# Shaping a nanobody against ThiS

The nanobody studied here covers a patch of strands and loops on the bacterial sulfur carrier protein ThiS, where valines and isoleucines lie among glutamates and arginines.

Target sequence: MSAFFERMRVRYGQQEYEFSERMRVRALLEKLNVLPETVVVVRNEEIVTEDDWLDVEDEVELIRVVSGGFVGV

Starting nanobody: QVQLQESGGGLVQAGGSLRLSCAGSGRSPGIFLDAWFRQAPGKEREFVSSIKVRTGRTVYRDSVKGRFTIARDNAANAVYLQMNSLKPEDTAVYYCAALDRRAGEAYWGQGTQVTVSS

Structure prediction before any mutation:
């Protein structure tokens, strides 16, 4: 049955995580000990924010914020 | 190195329009999304709109749907945000971002101020 194998999959750099329950983005970041300002969260190829829901079967990527710095340094 | 520069911000009366531009230099083959975020003083950064580089599919925050349009010009390596029917609540610094899935990195511009007077 597909419901037995439903997992939220989360990738952050080389780290991969799976969860079996829905949660808000902020709860995921707390579980992973990730400061919200350090990442952009992408759910199924769409950007989401701290108050959005992540459901089982979602594919989630945490993409590290890198200073894009203006030329001059 | 991917570098982004926003422009087109300014002061405008409520109901007015502005067009923001985000010029990119440097390129990474892994960039799959371009996006606009905004941040008002004392508030958290919030998502405004995104566009998938490959397909052109767009997403908008609910409060701007029907008023804002994101577009990408691939030849110019630029992203635009057309903002119509502006409200005082839209006042913020607007940032463009480019997300690179291969590198696992998000690049930001320095921001452009938008101020909407009542």
């Amino acid at each position: 049955m597909s419901a037995f194998f439903e997992r939220m999959r989360v990738r952050y750099g080389q780290q991969e995580y799976e969860f079996s329950e829905r949660m808000r983005v902020r709860a995921l970041l707390e579980k992973l000990n990730v400061l919200p300002e350090t990442v952009v969260v992408v759910r199924n190829e769409e950007i989401v924010t701290e108050d959005d829901w992540l459901d089982v079967e979602d594919e989630v990527e945490l993409i590290r914020v890198v200073s894009g710095g203006f030329v001059g340094v | 190195q991917v570098q982004l520069q926003e422009s087109g911000g300014g002061l405008v009366q409520a109901g007015g329009s502005l067009r923001l531009s985000c010029a990119g230099s440097g390129r990474s083959p892994g960039i799959f999304l371009d996006a606009w975020f905004r941040q008002a003083p004392g508030k958290e950064r919030e998502f405004v709109s995104s566009i998938k580089v490959r397909t052109g599919r767009t997403v908008y925050r609910d409060s701007v749907k029907g008023r804002f349009t994101i577009a990408r010009d691939n030849a110019a390596n630029a992203v635009y945000l057309q903002m119509n029917s502006l409200k005082p609540e839209d006042t913020a610094v607007y940032y463009c971002a480019a997300l690179d899935r291969r590198a696992g990195e998000a690049y930001w511009g320095q921001g452009t101020q938008v101020t909407v007077s009542s």

Every structure and outcome below is a computed prediction, not a laboratory measurement. Numbering is sequential along each chain rather than by an antibody scheme, and residues belong to the nanobody unless marked as the target's.

At the start, Phe32 and Leu33 of CDR1, Leu99 of CDR3 and several framework aromatics together cover target Val40, Val42, Ile47 and Ile63. Lys52, Arg57 and Arg101 pair with target glutamates, and the CDR3 backbone hydrogen-bonds to target Arg64 and Val66. Each variant is built on and compared with the current lead, the best design so far.

## 1. Positions 32 and 104

Do histidine in place of Phe32 and tyrosine in place of Gly104 weaken binding?

Result: Yes, predicted binding is far weaker. Phe32 rests against target Val42 and Ile63, whereas the more polar histidine finds no lasting partner. Tyr104 loses glycine's backbone hydrogen bond to target Arg64 and only grazes the surface. Either loss could be responsible.

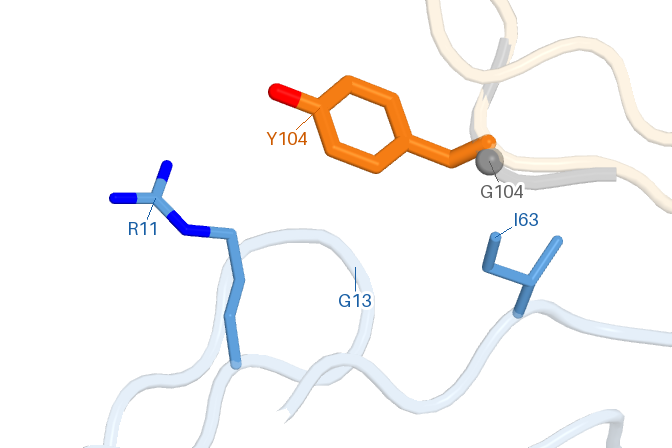
Tyrosine in place of Gly104 near target Arg11, Gly13 and Ile63, with the old side chain gray, the new one orange and target residues blue. In every panel, a dashed line is a polar contact in that particular model; the description keeps to bonds found in a majority of the models.

## 2. Positions 32 and 33

Is the variant with leucine in place of Phe32 and histidine in place of Leu33 an improvement over the current lead?

Result: No, it is a large predicted step backward. His33 still meets target Ile47 and adds a hydrogen bond to the backbone of target Glu45. Leu32, however, loses target Val42 and Ile63, suggesting that hydrophobicity without the ring's reach is insufficient.

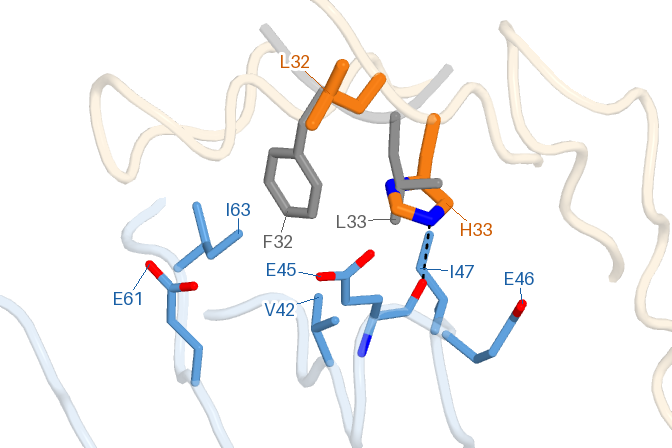
Leucine in place of Phe32 and histidine in place of Leu33, near target Val42, Glu45, Ile47 and Ile63.

## 3. Positions 54 and 99

Is binding preserved with serine in place of Arg54 and phenylalanine in place of Leu99?

Result: Preserved and improved in the prediction, so this becomes the current lead. Phe99 covers the same hydrophobic residues as leucine, target Val40, Ile47 and Ile63, and Ala103 gains a backbone hydrogen bond to target Arg64. Position 54, in CDR2, has no stable contact before or after. Neither mutation can be credited alone.

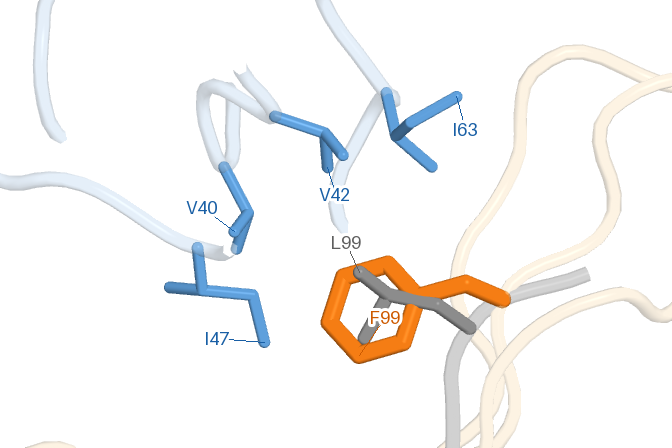
Phenylalanine in place of Leu99, near target Val40, Val42, Ile47 and Ile63.

## 4. Positions 35, 57 and 104

Do valine in place of Ala35, tyrosine in place of Arg57 and alanine in place of Gly104 undermine what the current lead does well?

Result: Yes, they severely undermine predicted binding. Val35 in CDR1 makes fuller contact with target Ile47, but uncharged Tyr57 in CDR2 lies against target Glu46 without arginine's salt bridge. Ala104, small as it is, loses the backbone bond to target Arg64, and its neighbours release target Val66.

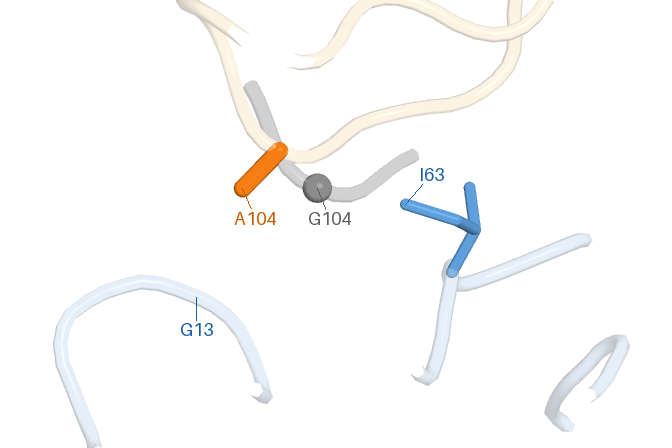
Alanine in place of Gly104, near target Gly13 and Ile63.

## 5. Positions 32, 105 and 106

Do asparagine in place of Phe32, methionine in place of Glu105 and phenylalanine in place of Ala106 weaken binding?

Result: Yes, modelled binding falls sharply. Polar Asn32 leaves target Val42, and neutral Met105 cannot keep the salt bridge to target Arg64. In a shifted pose, Phe106 trades backbone hydrogen bonds for the hydrophobic patch, possibly displacing Phe99, which loses target Val40 and Ile47.

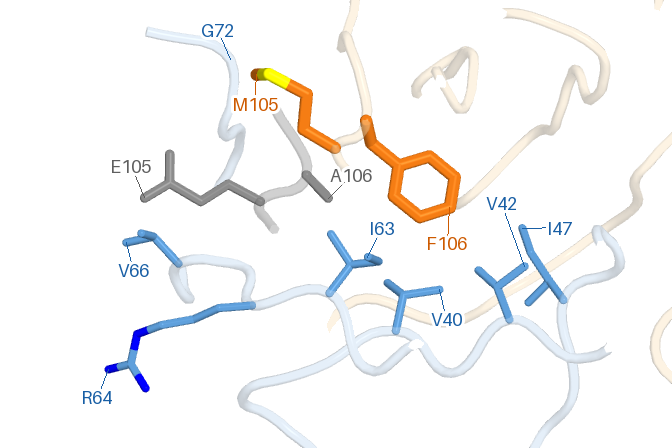
Methionine in place of Glu105 and phenylalanine in place of Ala106, near target Val40, Ile47, Ile63 and Arg64.

## 6. Positions 35, 106 and 107

Is the variant with tryptophan in place of Ala35, methionine in place of Ala106 and glutamine in place of Tyr107 an improvement?

Result: No, it is predicted to be far worse. In the current lead, Ala35 skims target Ile47, Tyr107 skims target Val66, and Ala106 bonds to the target's backbone. The variant cannot be placed reliably, so crowding by the larger side chains is only a guess.

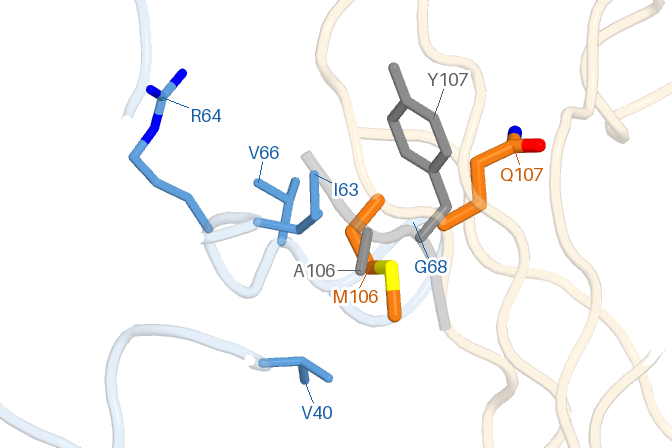
Methionine in place of Ala106 and glutamine in place of Tyr107, laid onto the earlier design's pose near target Val40, Arg64 and Val66.

## 7. Positions 100 and 104

Is binding preserved with phenylalanine in place of Asp100 and glutamine in place of Gly104?

Result: No, predicted binding is greatly reduced. Gln104 keeps the backbone bond and adds contacts with target Gly13 and Arg64, while Phe100 loses a faint touch on target Ile63. But the nanobody moves, and Arg101 loses its salt bridge to target Glu61, which may outweigh the local gains.

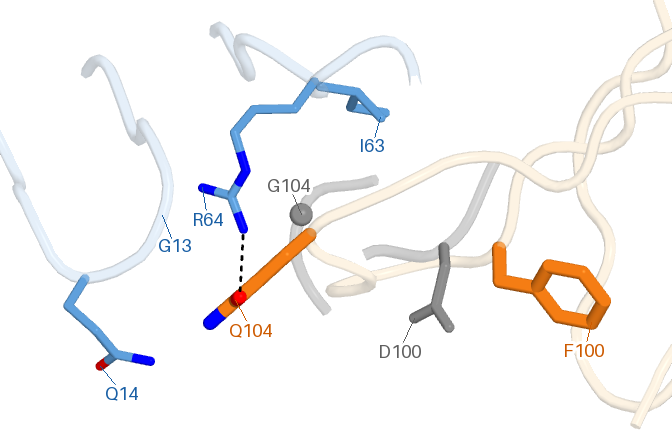
Phenylalanine in place of Asp100 and glutamine in place of Gly104, near target Gly13, Ile63 and Arg64.

## 8. Positions 52 and 54

Do alanine in place of Lys52 and arginine in place of Ser54 undermine the current lead?

Result: No, the variant keeps pace in the prediction, though it is not carried forward. Ala52 in CDR2 still touches target Glu45, and Arg54 just brushes it. That glutamate loses its salt bridges to Lys52 and Arg101, perhaps offset by new packing of Phe32 against target Glu61 and Leu33 against target Val42.

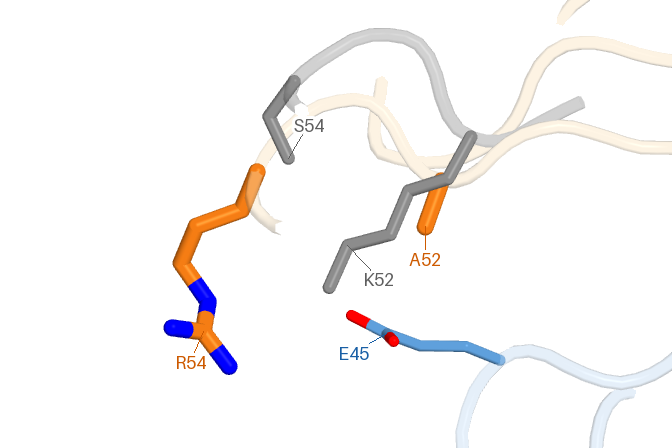
Alanine in place of Lys52 and arginine in place of Ser54, near target Glu45.

## 9. Positions 52, 105 and 107

Do alanine in place of Lys52 and tryptophan in place of both Glu105 and Tyr107 weaken binding?

Result: No, they strengthen predicted binding, and this becomes the current lead. Ala52 again gives up the salt bridge to target Glu45. Trp105 loses the one to target Arg64 but lies against that arginine and target Ser67, while framework Trp108 gains a hydrogen bond to the backbone of target Val65. Broad rings pack well against arginine, and Trp107 holds no contact, so Trp105 is a plausible but unproven contributor.

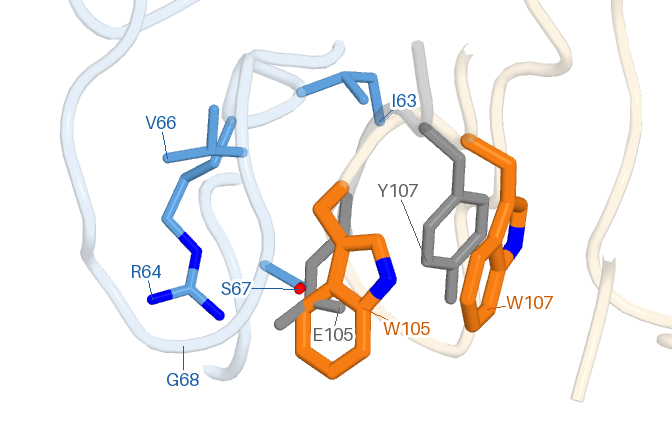
Tryptophan in place of Glu105 and Tyr107, near target Arg64, Val66 and Ser67.

## 10. Positions 34, 52 and 105

Is the variant with serine in place of Asp34, lysine in place of Ala52 and glutamate in place of Trp105 an improvement?

Result: No, it is a predicted step backward. Position 34 in CDR1 has no firm contact either way. Salt bridges to target Glu45 and Arg64 return, but Phe32 loses target Ile63 and Leu33 loses target Val42. Packing seems worth more here than these charge pairs.

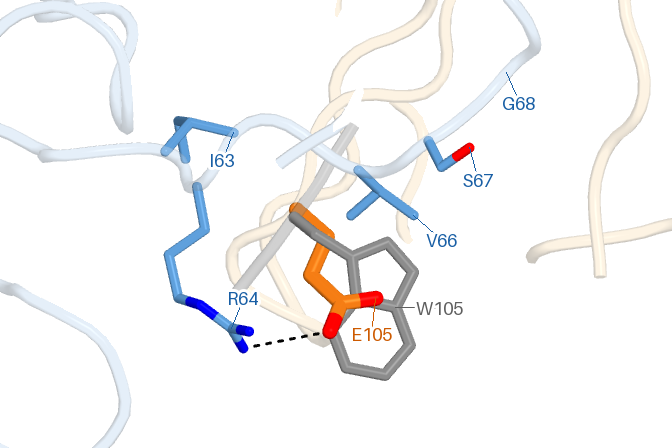
Glutamate in place of Trp105, near target Arg64, Val66 and Ser67.

## 11. Positions 52, 99 and 104

Is binding preserved with valine in place of Ala52, tyrosine in place of Phe99 and glutamate in place of Gly104?

Result: No, computed binding drops steeply. No trustworthy pose emerges to explain why. Ala52 had touched target Glu45 and Gly104 had bonded to target Arg64. Larger residues might disturb either, and tyrosine would bring a hydroxyl to the hydrophobic patch.

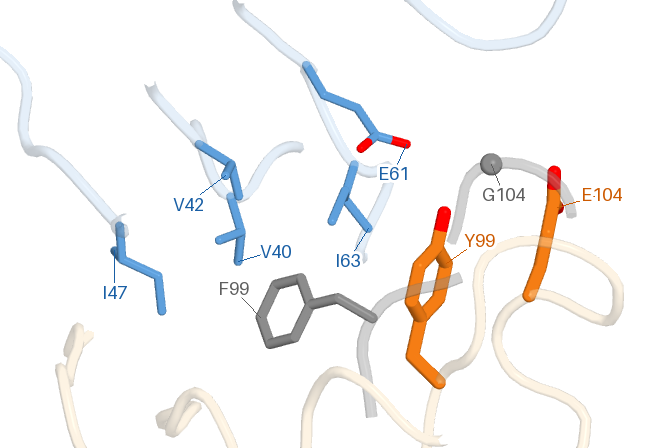
Tyrosine in place of Phe99 and glutamate in place of Gly104, with target Val40, Ile47, Glu61 and Ile63.

## 12. Positions 54, 55 and 100

Do alanine in place of Ser54, glycine in place of Thr55 and glutamate in place of Asp100 undermine the current lead?

Result: Yes, predicted binding suffers badly. Ser54 and Thr55 only graze target Glu45, as Asp100 does target Ile63, and of the replacements only Ala54 keeps its touch. The nanobody shifts, taking framework Phe37 and Phe47 from target Ile47 to target Val65. Such faint contacts at the mutated sites do not explain so large a change.

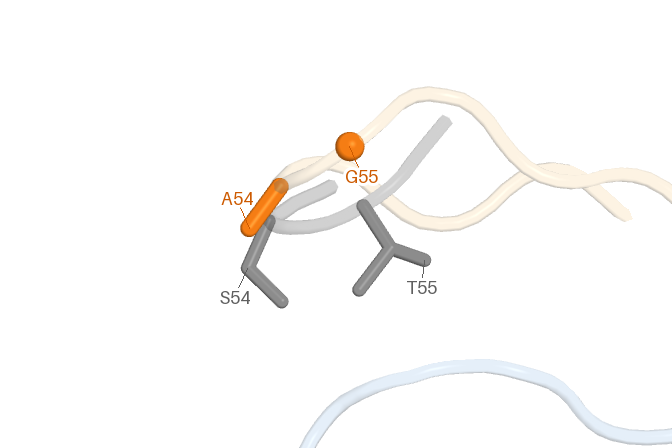
Alanine in place of Ser54 and glycine in place of Thr55, with the old binder laid onto the new pose and no target residue close enough to draw.

## 13. Positions 52, 99 and 106

Do serine in place of Ala52, tryptophan in place of Phe99 and aspartate in place of Ala106 weaken binding?

Result: Yes, by a wide predicted margin. In an altered pose, Ser52 meets target Ile47 instead of target Glu45, and Asp106 loses the backbone bond to target Arg64. Trp99 keeps target Ile63 but exchanges target Val40 and Ile47 for target Glu61, perhaps being too bulky for the original site.

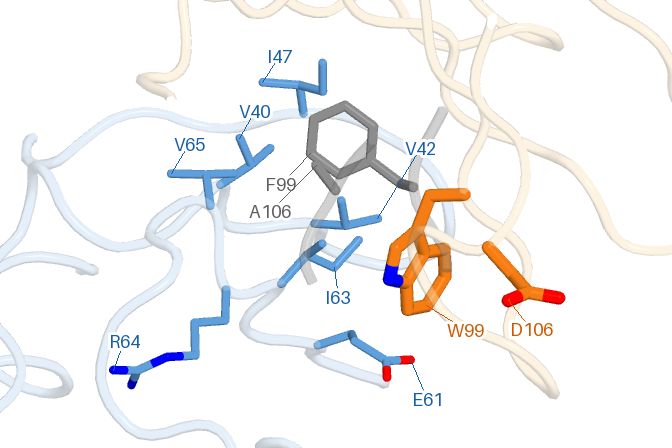
Tryptophan in place of Phe99 and aspartate in place of Ala106, near target Val40, Ile47, Glu61, Ile63 and Arg64.

## 14. Positions 32, 99 and 103

Is the variant with leucine in place of Phe32, proline in place of Phe99 and tyrosine in place of Ala103 an improvement?

Result: No, it is a major predicted setback. Ala103 only brushes target Arg64, but the phenylalanines cover much of the hydrophobic patch. Removing both is a likely cause, although the variant has no dependable pose in which to check.

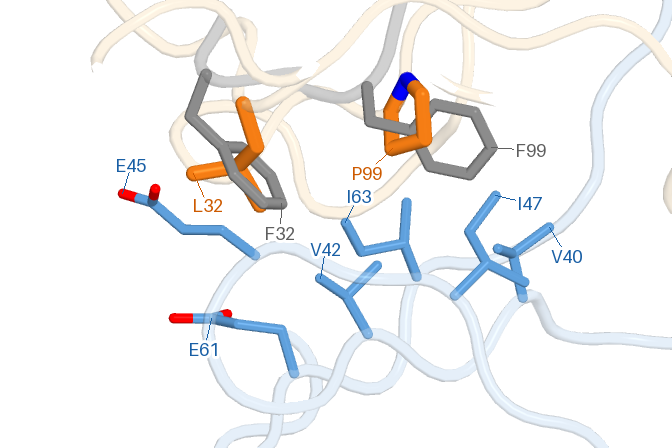
Leucine in place of Phe32 and proline in place of Phe99, with target Val40, Val42, Ile47 and Ile63.

## 15. Positions 99 and 107

Is binding preserved with leucine in place of Phe99 and tyrosine in place of Trp107?

Result: Preserved and improved, as modelled, making this the current lead. Both mutations restore starting residues. Leu99 keeps target Val40, Ile47 and Ile63, and position 107 still has no settled contact. Phe32 and Leu33 now reach target Glu45 as Ala52 leaves it, and Phe37 gains target Val40. In this background, the smaller leucine may let its neighbours fit more closely.

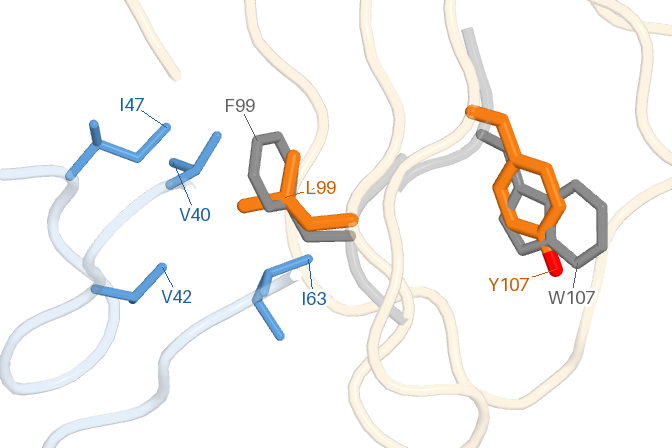
Leucine in place of Phe99 and tyrosine in place of Trp107, with target Val40, Val42, Ile47 and Ile63.

## 16. Positions 99 and 101

Do threonine in place of Leu99 and asparagine in place of Arg101 undermine the current lead?

Result: Yes, expected binding is much poorer. The smaller, more polar Thr99 retains only target Ile63. Arg101 had formed salt bridges with target Glu45 and Glu61 and a backbone hydrogen bond to target Arg11, whereas short, neutral asparagine scarcely reaches target Glu61. The pose changes, and both losses probably matter.

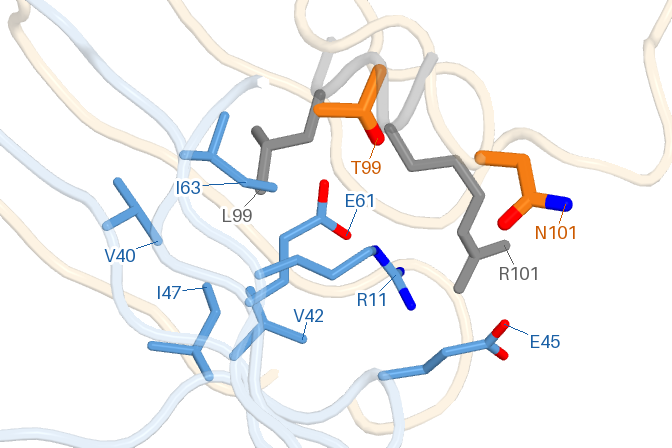
Threonine in place of Leu99 and asparagine in place of Arg101, near target Arg11, Glu45, Glu61 and Ile63.

## 17. Positions 32, 33 and 104

Do isoleucine in place of Phe32, tyrosine in place of Leu33 and arginine in place of Gly104 weaken binding?

Result: Yes, predicted binding is far weaker. The mutations alter both the CDR1 pair covering target Val42 and Glu45 and the glycine bonded to target Arg64. The variant's placement is too uncertain to show which change matters.

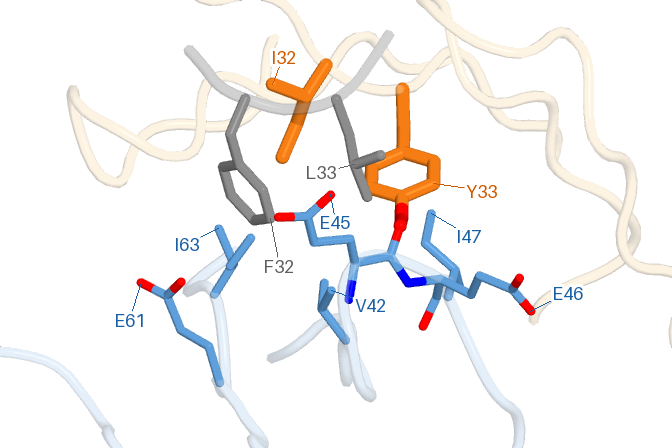
Isoleucine in place of Phe32 and tyrosine in place of Leu33, with target Val42, Glu45, Ile47 and Ile63.

## What ThiS wants from a binder

The best design is variant 15: QVQLQESGGGLVQAGGSLRLSCAGSGRSPGIFLDAWFRQAPGKEREFVSSIAVSTGRTVYRDSVKGRFTIARDNAANAVYLQMNSLKPEDTAVYYCAALDRRAGWAYWGQGTQVTVSS

It carries alanine in place of Lys52, serine in place of Arg54 and tryptophan in place of Glu105. Its interface is modelled with confidence, and its predicted binding is far better than the starting design's.

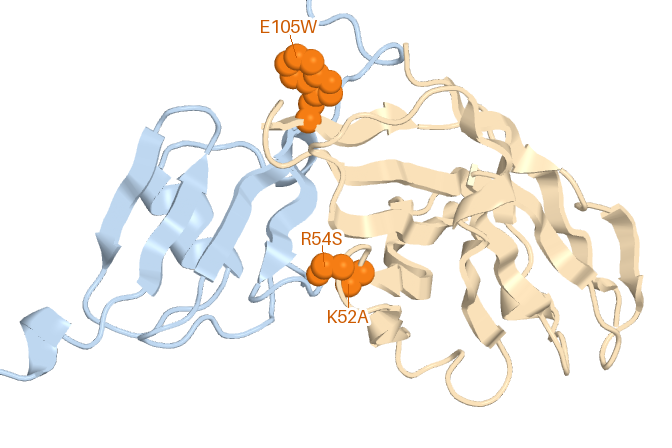
The final complex, with the target pale blue, the binder pale orange and side chains that differ from the start as orange spheres.

The predictions favor close hydrophobic cover of target Val40, Val42, Ile47 and Ile63, supplied by Phe32, Leu33, framework Phe37 and Phe47, and position 99. Leucine or phenylalanine serves there, with leucine in the best design. Around this core, they favor Arg57 facing target Glu46 and Arg101 facing target Glu45 and Glu61, while positions 52 and 54 can be small. In CDR3, they favor small Gly104 and Ala106 bonding to the backbone of target Arg64, with aromatic Trp105 against target Arg64 and Val66 and framework Trp108 nearby on target Val65.

The predictions argue against replacing Phe32, Gly104, Ala106 or either of those arginines, and against polar, oversized or proline residues at position 99. Because these mutations always come with others, each warning is an inference. Overall, the favored binder keeps its packing and pose, and does not trade them for an extra salt bridge or hydrogen bond.